A site made mostly of loops poses an awkward chemical problem: greasy side chains lie among charges and exposed backbone, and a binder must cover the former without leaving the latter unpartnered. Here such a site, on a phosphatidylethanolamine-binding protein from Pseudomonadota, was the target for a nanobody. All structures and outcomes below were computed, and none was tested at the bench.

Target sequence: MRKSLMALSLLALSIGSAAAADFSLSIPGLKDGGTAPETMVLNGMDCKGGNISPELAWKGAPAGTKSFALTFYDPDAPTGSGFWHWAVLDIPATATGLPAGAGEPSKGQLPKGARIGNSDFGDPSYAGPCPPVGSGAHRLQFVLHALKTEKLPDLAGKTGALTGFLVNANEIARASFTLKLAR

Starting nanobody: DVQLVESGGGLVQPGGSLRLSCAASGFTFSLKWMGWFRQAPGKEREFIGAIFIKSGLTWYAYSEKGRFTISRDNSKNTLYLQMNSLRPEDTAVYYCAAVRKRFPSKEDFVYWGQGTLVTVSS

This is the structural model for those sequences.
Amino acid sequence: MRKSLMALSLLALSIGSAAAADFSLSIPGLKDGGTAPETMVLNGMDCKGGNISPELAWKGAPAGTKSFALTFYDPDAPTGSGFWHWAVLDIPATATGLPAGAGEPSKGQLPKGARIGNSDFGDPSYAGPCPPVGSGAHRLQFVLHALKTEKLPDLAGKTGALTGFLVNANEIARASFTLKLAR
Amino acid sequence: DVQLVESGGGLVQPGGSLRLSCAASGFTFSLKWMGWFRQAPGKEREFIGAIFIKSGLTWYAYSEKGRFTISRDNSKNTLYLQMNSLRPEDTAVYYCAAVRKRFPSKEDFVYWGQGTLVTVSS
Repeated sequence: MRKSLMALSLLALSIGSAAAADFSLSIPGLKDGGTAPETMVLNGMDCKGGNISPELAWKGAPAGTKSFALTFYDPDAPTGSGFWHWAVLDIPATATGLPAGAGEPSKGQLPKGARIGNSDFGDPSYAGPCPPVGSGAHRLQFVLHALKTEKLPDLAGKTGALTGFLVNANEIARASFTLKLAR
Repeated sequence: DVQLVESGGGLVQPGGSLRLSCAASGFTFSLKWMGWFRQAPGKEREFIGAIFIKSGLTWYAYSEKGRFTISRDNSKNTLYLQMNSLRPEDTAVYYCAAVRKRFPSKEDFVYWGQGTLVTVSS
């Protein structure tokens, strides 16, 4: 007696995971869309902040994630092309966050294999925001990029914009957290 | 030690332009910023702006309205101040300054030139 093969085919289609997995980025103690605390504001030039990168936490990275990149970008900076404050590259796929102060290279607080790309100051460290007085509220965008590759090419001496281009070319998902700052 | 020497000051008519130079010598390899200050008669020294040596990122005083441009030639360790549309109130001694701190305040500049006088009068 022939048994129908059709019943097994229908069960295979019901196993697909929803792309609605909640890939999310948080900054403990802060609200998305909230005000940037003084601890993360630049300490120097026209500002007297702490220049401390915030603690970051994330979860729900999609299957196929080989690494993460974190970018911190101000599109409202009056430069014609925004301002890249921080980039952390080659974050291992097993990482679930970065500790506060990870943006200071001398502290050695990055996950093994991770490295810092150049800020728009032109060197590889966190440079806190210091928006010009009277330029309105700036959107300070943290974006965690889930990448399909374990490592990016050597970006020593490259701009934040070029780093962003290469990160975006390898991205399979992103999670964001935005703070605002006005002076 | 670091030595800073300004040049290019002088008398100029209102609406005119002038370019100041600052030659840096000595132990310059760890300098982070070079910049310009000025001091008008009877006034406090005021910050004009600075340039981050490694990247060329510029930082101008908020009161600066785009008449002055800071640039540098790293191969010569020379800082420039291009001043355009000069006014009598720009009359001052102009100082070159430098600092090793990556994120300085104006008060952190610790290496100074002797200054060059700019006089703007009709």

Residues are numbered sequentially along each chain, not by an antibody scheme. Each round was compared with the parent, the best design up to that point.

## Round 1: Leu57Arg

With Leu57Arg in CDR2, predicted affinity decreased sharply. The leucine had rested against target Phe83 and Phe121, and the variant could not be placed reliably. A charged group was probably unwelcome beside these aromatic rings.

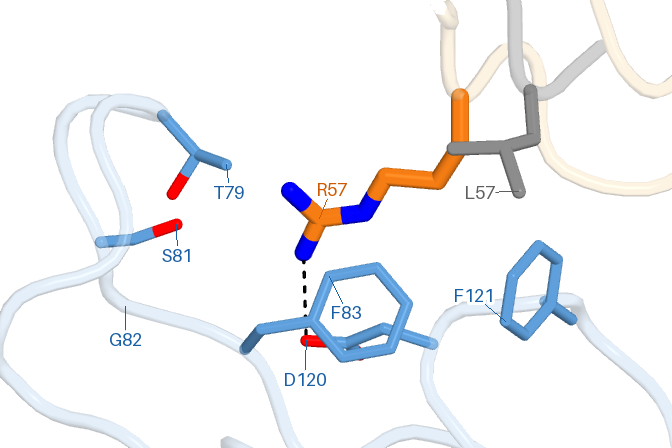
Leu57Arg near target Phe83 and Phe121, with the old side chain gray, the new one orange and target residues blue. The close-ups each come from a single predicted structure, whose polar contacts are dashed; the text follows the consensus of the predictions, so the two can differ.

## Round 2: Phe103Arg

The CDR3 mutation Phe103Arg was strongly disfavored by the calculation. The ring had contacted target Leu42, Asn51, Phe121 and Ala127, whereas arginine yielded no dependable complex. This largely nonpolar patch seemed to suit a ring better than a charge.

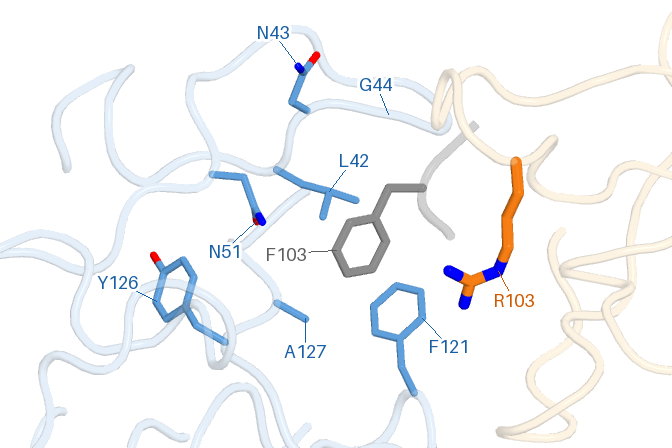
Phe103Arg overlaid on the parent's pose, near target Leu42, Asn51, Phe121 and Ala127.

## Round 3: Ser55Val

Ser55Val in CDR2 came out ahead in the prediction and became the parent. Serine had touched target Phe121 and hydrogen-bonded to its backbone. Valine kept only the packing, suggesting that nonpolar contact was worth more here than the bond.

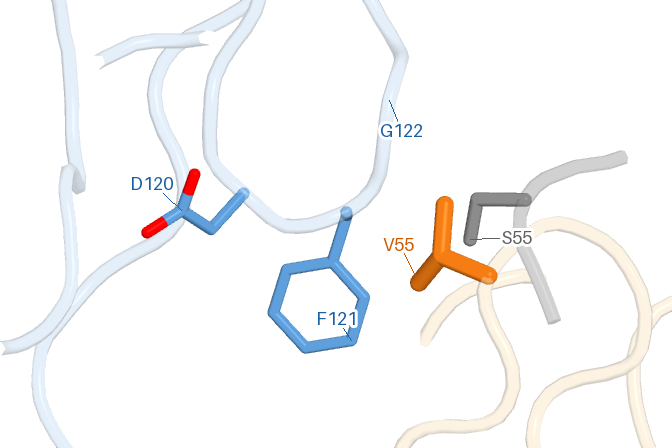
Ser55Val beside target Asp120, Phe121 and Gly122.

## Round 4: Arg102Lys and Phe103Tyr

Together, Arg102Lys and Phe103Tyr in CDR3 increased predicted affinity, and both were kept. Lysine retained the salt bridge to target Asp123 but lost arginine's hydrogen bonds to target Ser119 and Ser125. Tyrosine still met target Leu42 and Phe121, though no longer Ala127. These contacts did not explain the gain, and neither mutation could be credited alone.

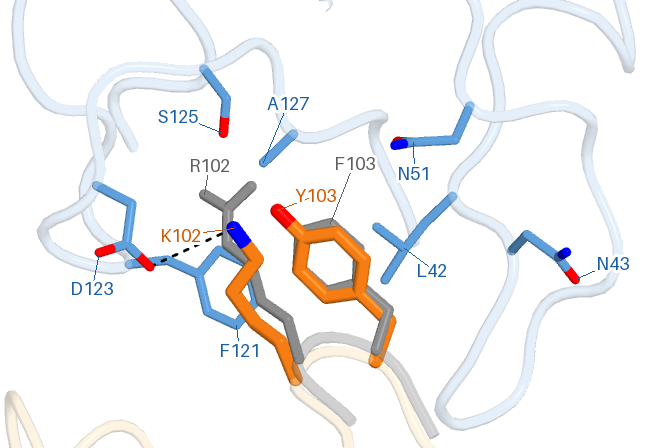
Arg102Lys and Phe103Tyr with target Leu42, Phe121, Asp123 and Ser125.

## Round 5: Val55Ser and Tyr103Phe

The reversions Val55Ser and Tyr103Phe came out behind in the prediction. Serine only grazed target Asp120, Phe121 and Gly122, while phenylalanine regained target Ala127. Losing valine's packing was a plausible cause, consistent with round 3, although the tyrosine hydroxyl may also have mattered.

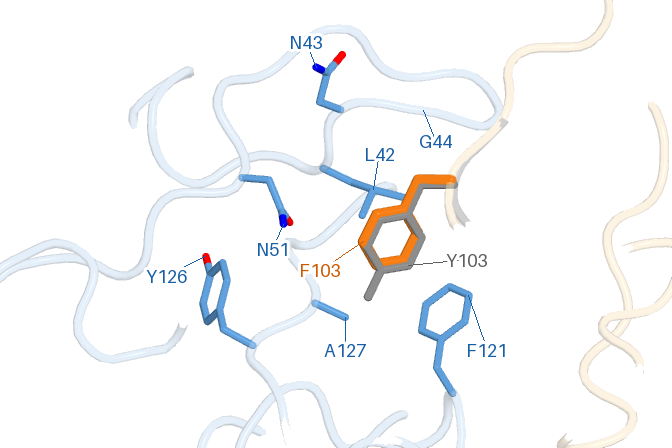
Tyr103Phe among target Leu42, Phe121 and Ala127.

## Round 6: Val55Gly and Leu57Val

Predicted affinity fell steeply with Val55Gly and Leu57Val. Glycine scarcely reached target Phe121, although binder Val57 still met target Phe83 and Phe121, and binder Trp33 gained contact with the latter. Shortening both side chains may have loosened the fit, and glycine may have made CDR2 more flexible.

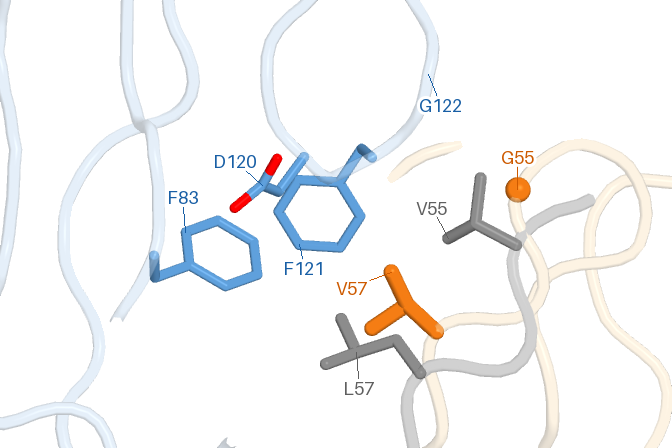
Val55Gly and Leu57Val beside target Phe83 and Phe121.

## Round 7: Tyr103Phe and Pro104Ile

The calculation heavily disfavored Tyr103Phe with Pro104Ile. In the parent, tyrosine had lain against target Leu42 and Phe121, and the proline backbone had hydrogen-bonded to that of target Met45. The variant had no trustworthy placement. Since round 5 included Tyr103Phe at a smaller cost, suspicion fell on losing proline, whose ring may have shaped CDR3.

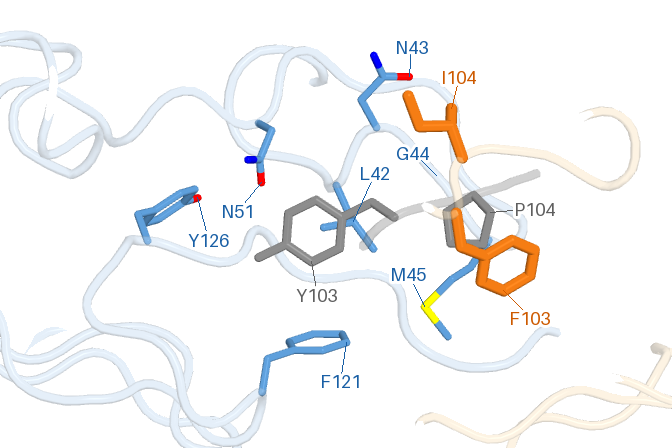
Tyr103Phe and Pro104Ile superimposed on the parent's pose, near target Leu42, Met45 and Phe121.

## Round 8: Val55Tyr

Val55Tyr finished far behind the parent in the prediction. Valine had fitted against target Phe121, but with tyrosine the binding arrangement became uncertain. The position apparently had room for a small branched group but not a large ring.

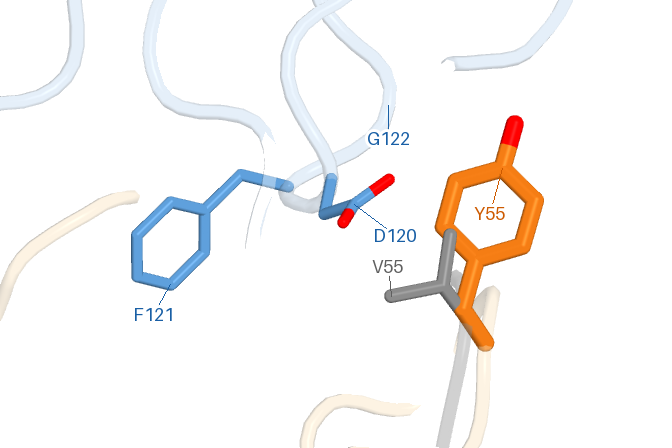
Val55Tyr next to target Asp120, Phe121 and Gly122.

## Round 9: Lys54Glu

Reversing a CDR2 charge with Lys54Glu decreased predicted affinity. Lysine had formed a salt bridge with target Asp123, leaned on target Gly122 and hydrogen-bonded to its backbone. Glutamate merely brushed target Phe121 and Gly122, presumably because it could neither donate that bond nor pair with an acid.

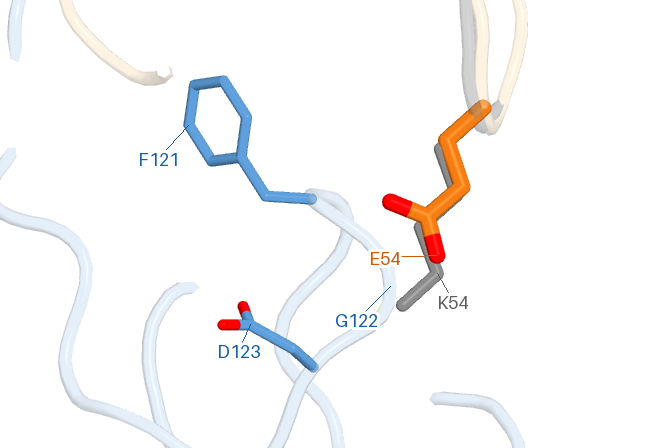
Lys54Glu near target Phe121, Gly122 and Asp123.

## Round 10: Val55Phe and Trp59Phe

Val55Phe and Trp59Phe, both in CDR2, brought a large decrease in predicted affinity. Tryptophan had covered target Met45 and Asp46 and hydrogen-bonded to the latter, which a phenyl ring cannot do. No reliable complex emerged, but given round 8, the ring replacing valine could have been enough to cause that.

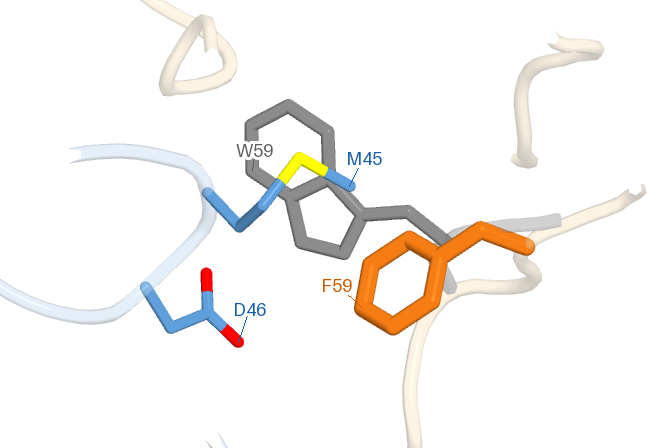
Trp59Phe beside target Met45 and Asp46.

## Round 11: Trp33Ala and Val55Thr

Trp33Ala in CDR1, combined with Val55Thr, left predicted affinity about level, and the parent stayed. Alanine gave up contact with target Met45, while threonine, shaped like valine, stayed against target Phe121.

Other contacts shifted, perhaps in compensation. Binder Phe52 reached target Met45, binder Lys102 packed against target Asp123, and binder Tyr103 hydrogen-bonded to target Ser125. Meanwhile, binder Lys54 lost its salt bridge and binder Trp59 let go of target Asp46.

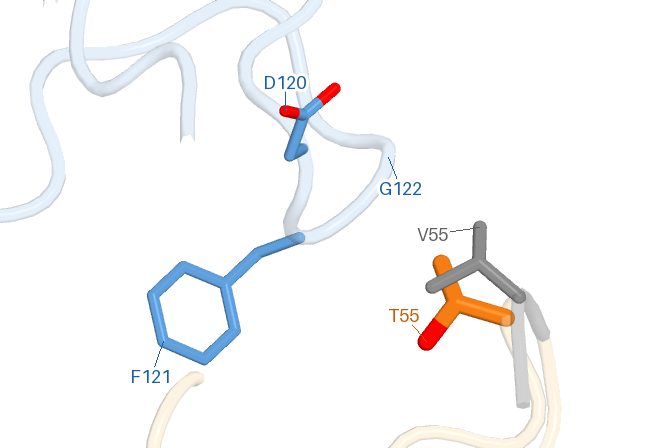
Val55Thr alongside target Asp120, Phe121 and Gly122.

## Round 12: Phe52Leu and Ser105Phe

Phe52Leu in CDR2 and Ser105Phe in CDR3 were strongly favored by the calculation, giving a new parent. Leucine preserved the contact with target Phe121. Where serine had hardly touched target Met45, phenylalanine spread across target Asn43, Gly44 and Lys48. Binder Trp33 also picked up target Phe121, and binder Lys102 traded its salt bridge to target Asp123 for packing.

The new ring was the likelier contributor, since even a polar loop offers flat peptide groups and methylenes to lie against, but neither mutation was tested alone.

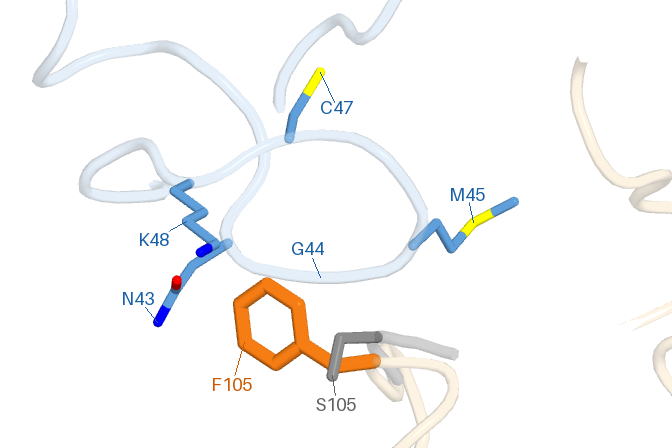
Ser105Phe with target Asn43, Gly44, Met45 and Lys48.

## Round 13: Trp59Pro and Tyr103Ser

Trp59Pro with Tyr103Ser came out far behind in the prediction. Tryptophan had engaged target Met45 and Asp46, and tyrosine target Leu42, Phe121 and Ala127. The variant could not be positioned with confidence, probably because both rings were gone, though proline may also have distorted the backbone.

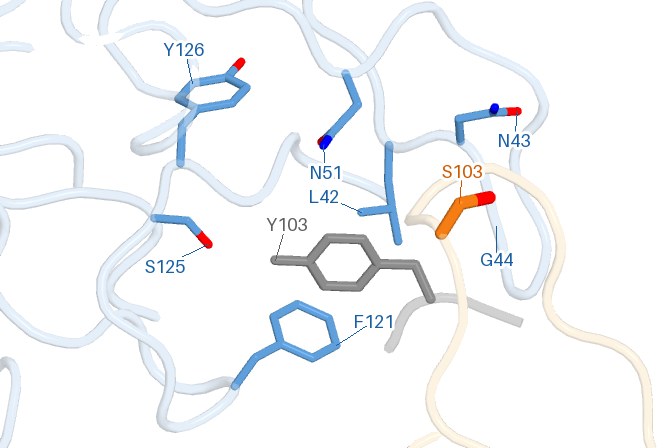
Tyr103Ser laid onto the parent's pose, near target Leu42 and Phe121.

## Round 14: Pro104Ala and Phe105Ser

Pro104Ala and Phe105Ser greatly decreased predicted affinity. Alanine kept the backbone hydrogen bond to target Met45, and binder Tyr103 gained a bond to target Ser125, but serine only skimmed target Gly44 and Met45. The lost aromatic packing was a likely cause, possibly compounded by a less rigid loop.

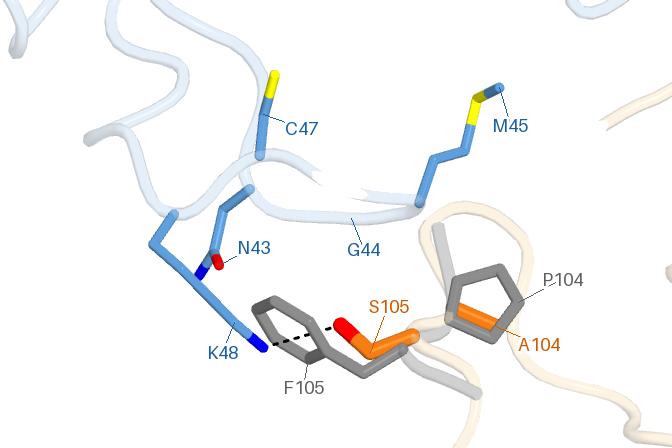
Pro104Ala and Phe105Ser near target Asn43, Gly44, Met45 and Lys48.

## Round 15: Lys102Arg and Phe105Asp

The pair Lys102Arg and Phe105Asp was disfavored by the calculation. Arginine reproduced lysine's contacts with target Asp123 and Ser125. Aspartate touched target Gly44, hydrogen-bonded to the backbone of target Met45 and Asp46, and formed a salt bridge with target Lys48. However, it sat near the negative charge of target Asp46, against which binder Trp59 no longer packed. Repulsion and the cost of shedding water may have outweighed the new bonds.

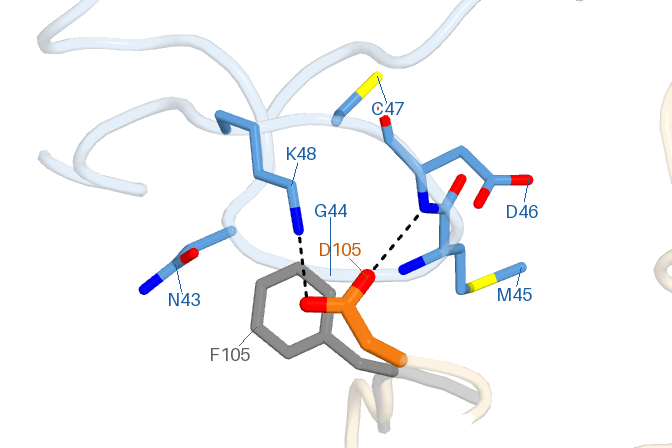
Phe105Asp among target Gly44, Met45, Asp46 and Lys48.

## What the target wants

The best design came from round 12. It carried Phe52Leu, Ser55Val, Arg102Lys, Phe103Tyr and Ser105Phe, had a confidently modelled interface, and stood far ahead of the start in predicted affinity.

Final nanobody: DVQLVESGGGLVQPGGSLRLSCAASGFTFSLKWMGWFRQAPGKEREFIGAILIKVGLTWYAYSEKGRFTISRDNSKNTLYLQMNSLRPEDTAVYYCAAVRKKYPFKEDFVYWGQGTLVTVSS

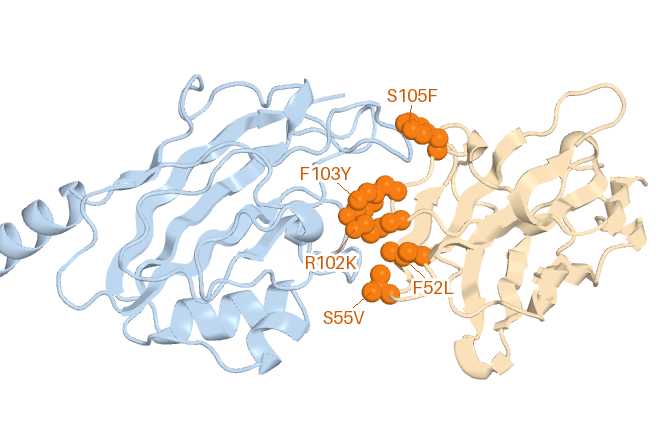
The final complex, with the target pale blue, the binder pale orange and side chains that differ from the start as orange spheres.

The predictions favored surrounding target Phe121 with nonpolar surface: leucines at binder positions 52 and 57, a small branched side chain at 55 and an aromatic ring at 103. Along the target loop containing Met45, they favored binder Trp59, Pro104 and Phe105, although these were only changed alongside other residues. Near target Asp123 they preferred lysine to glutamate at binder position 54, and every design kept a positive charge at 102. Binder Trp33 appeared replaceable in the one setting tested.

Changes to avoid in the binder, by these calculations, were arginine at 57 or 103, a large ring at 55 and an acid at 54. Combinations that shortened 55 and 57 together, or removed the rings at 59, 103, 104 or 105, were also disfavored, even where new hydrogen bonds formed.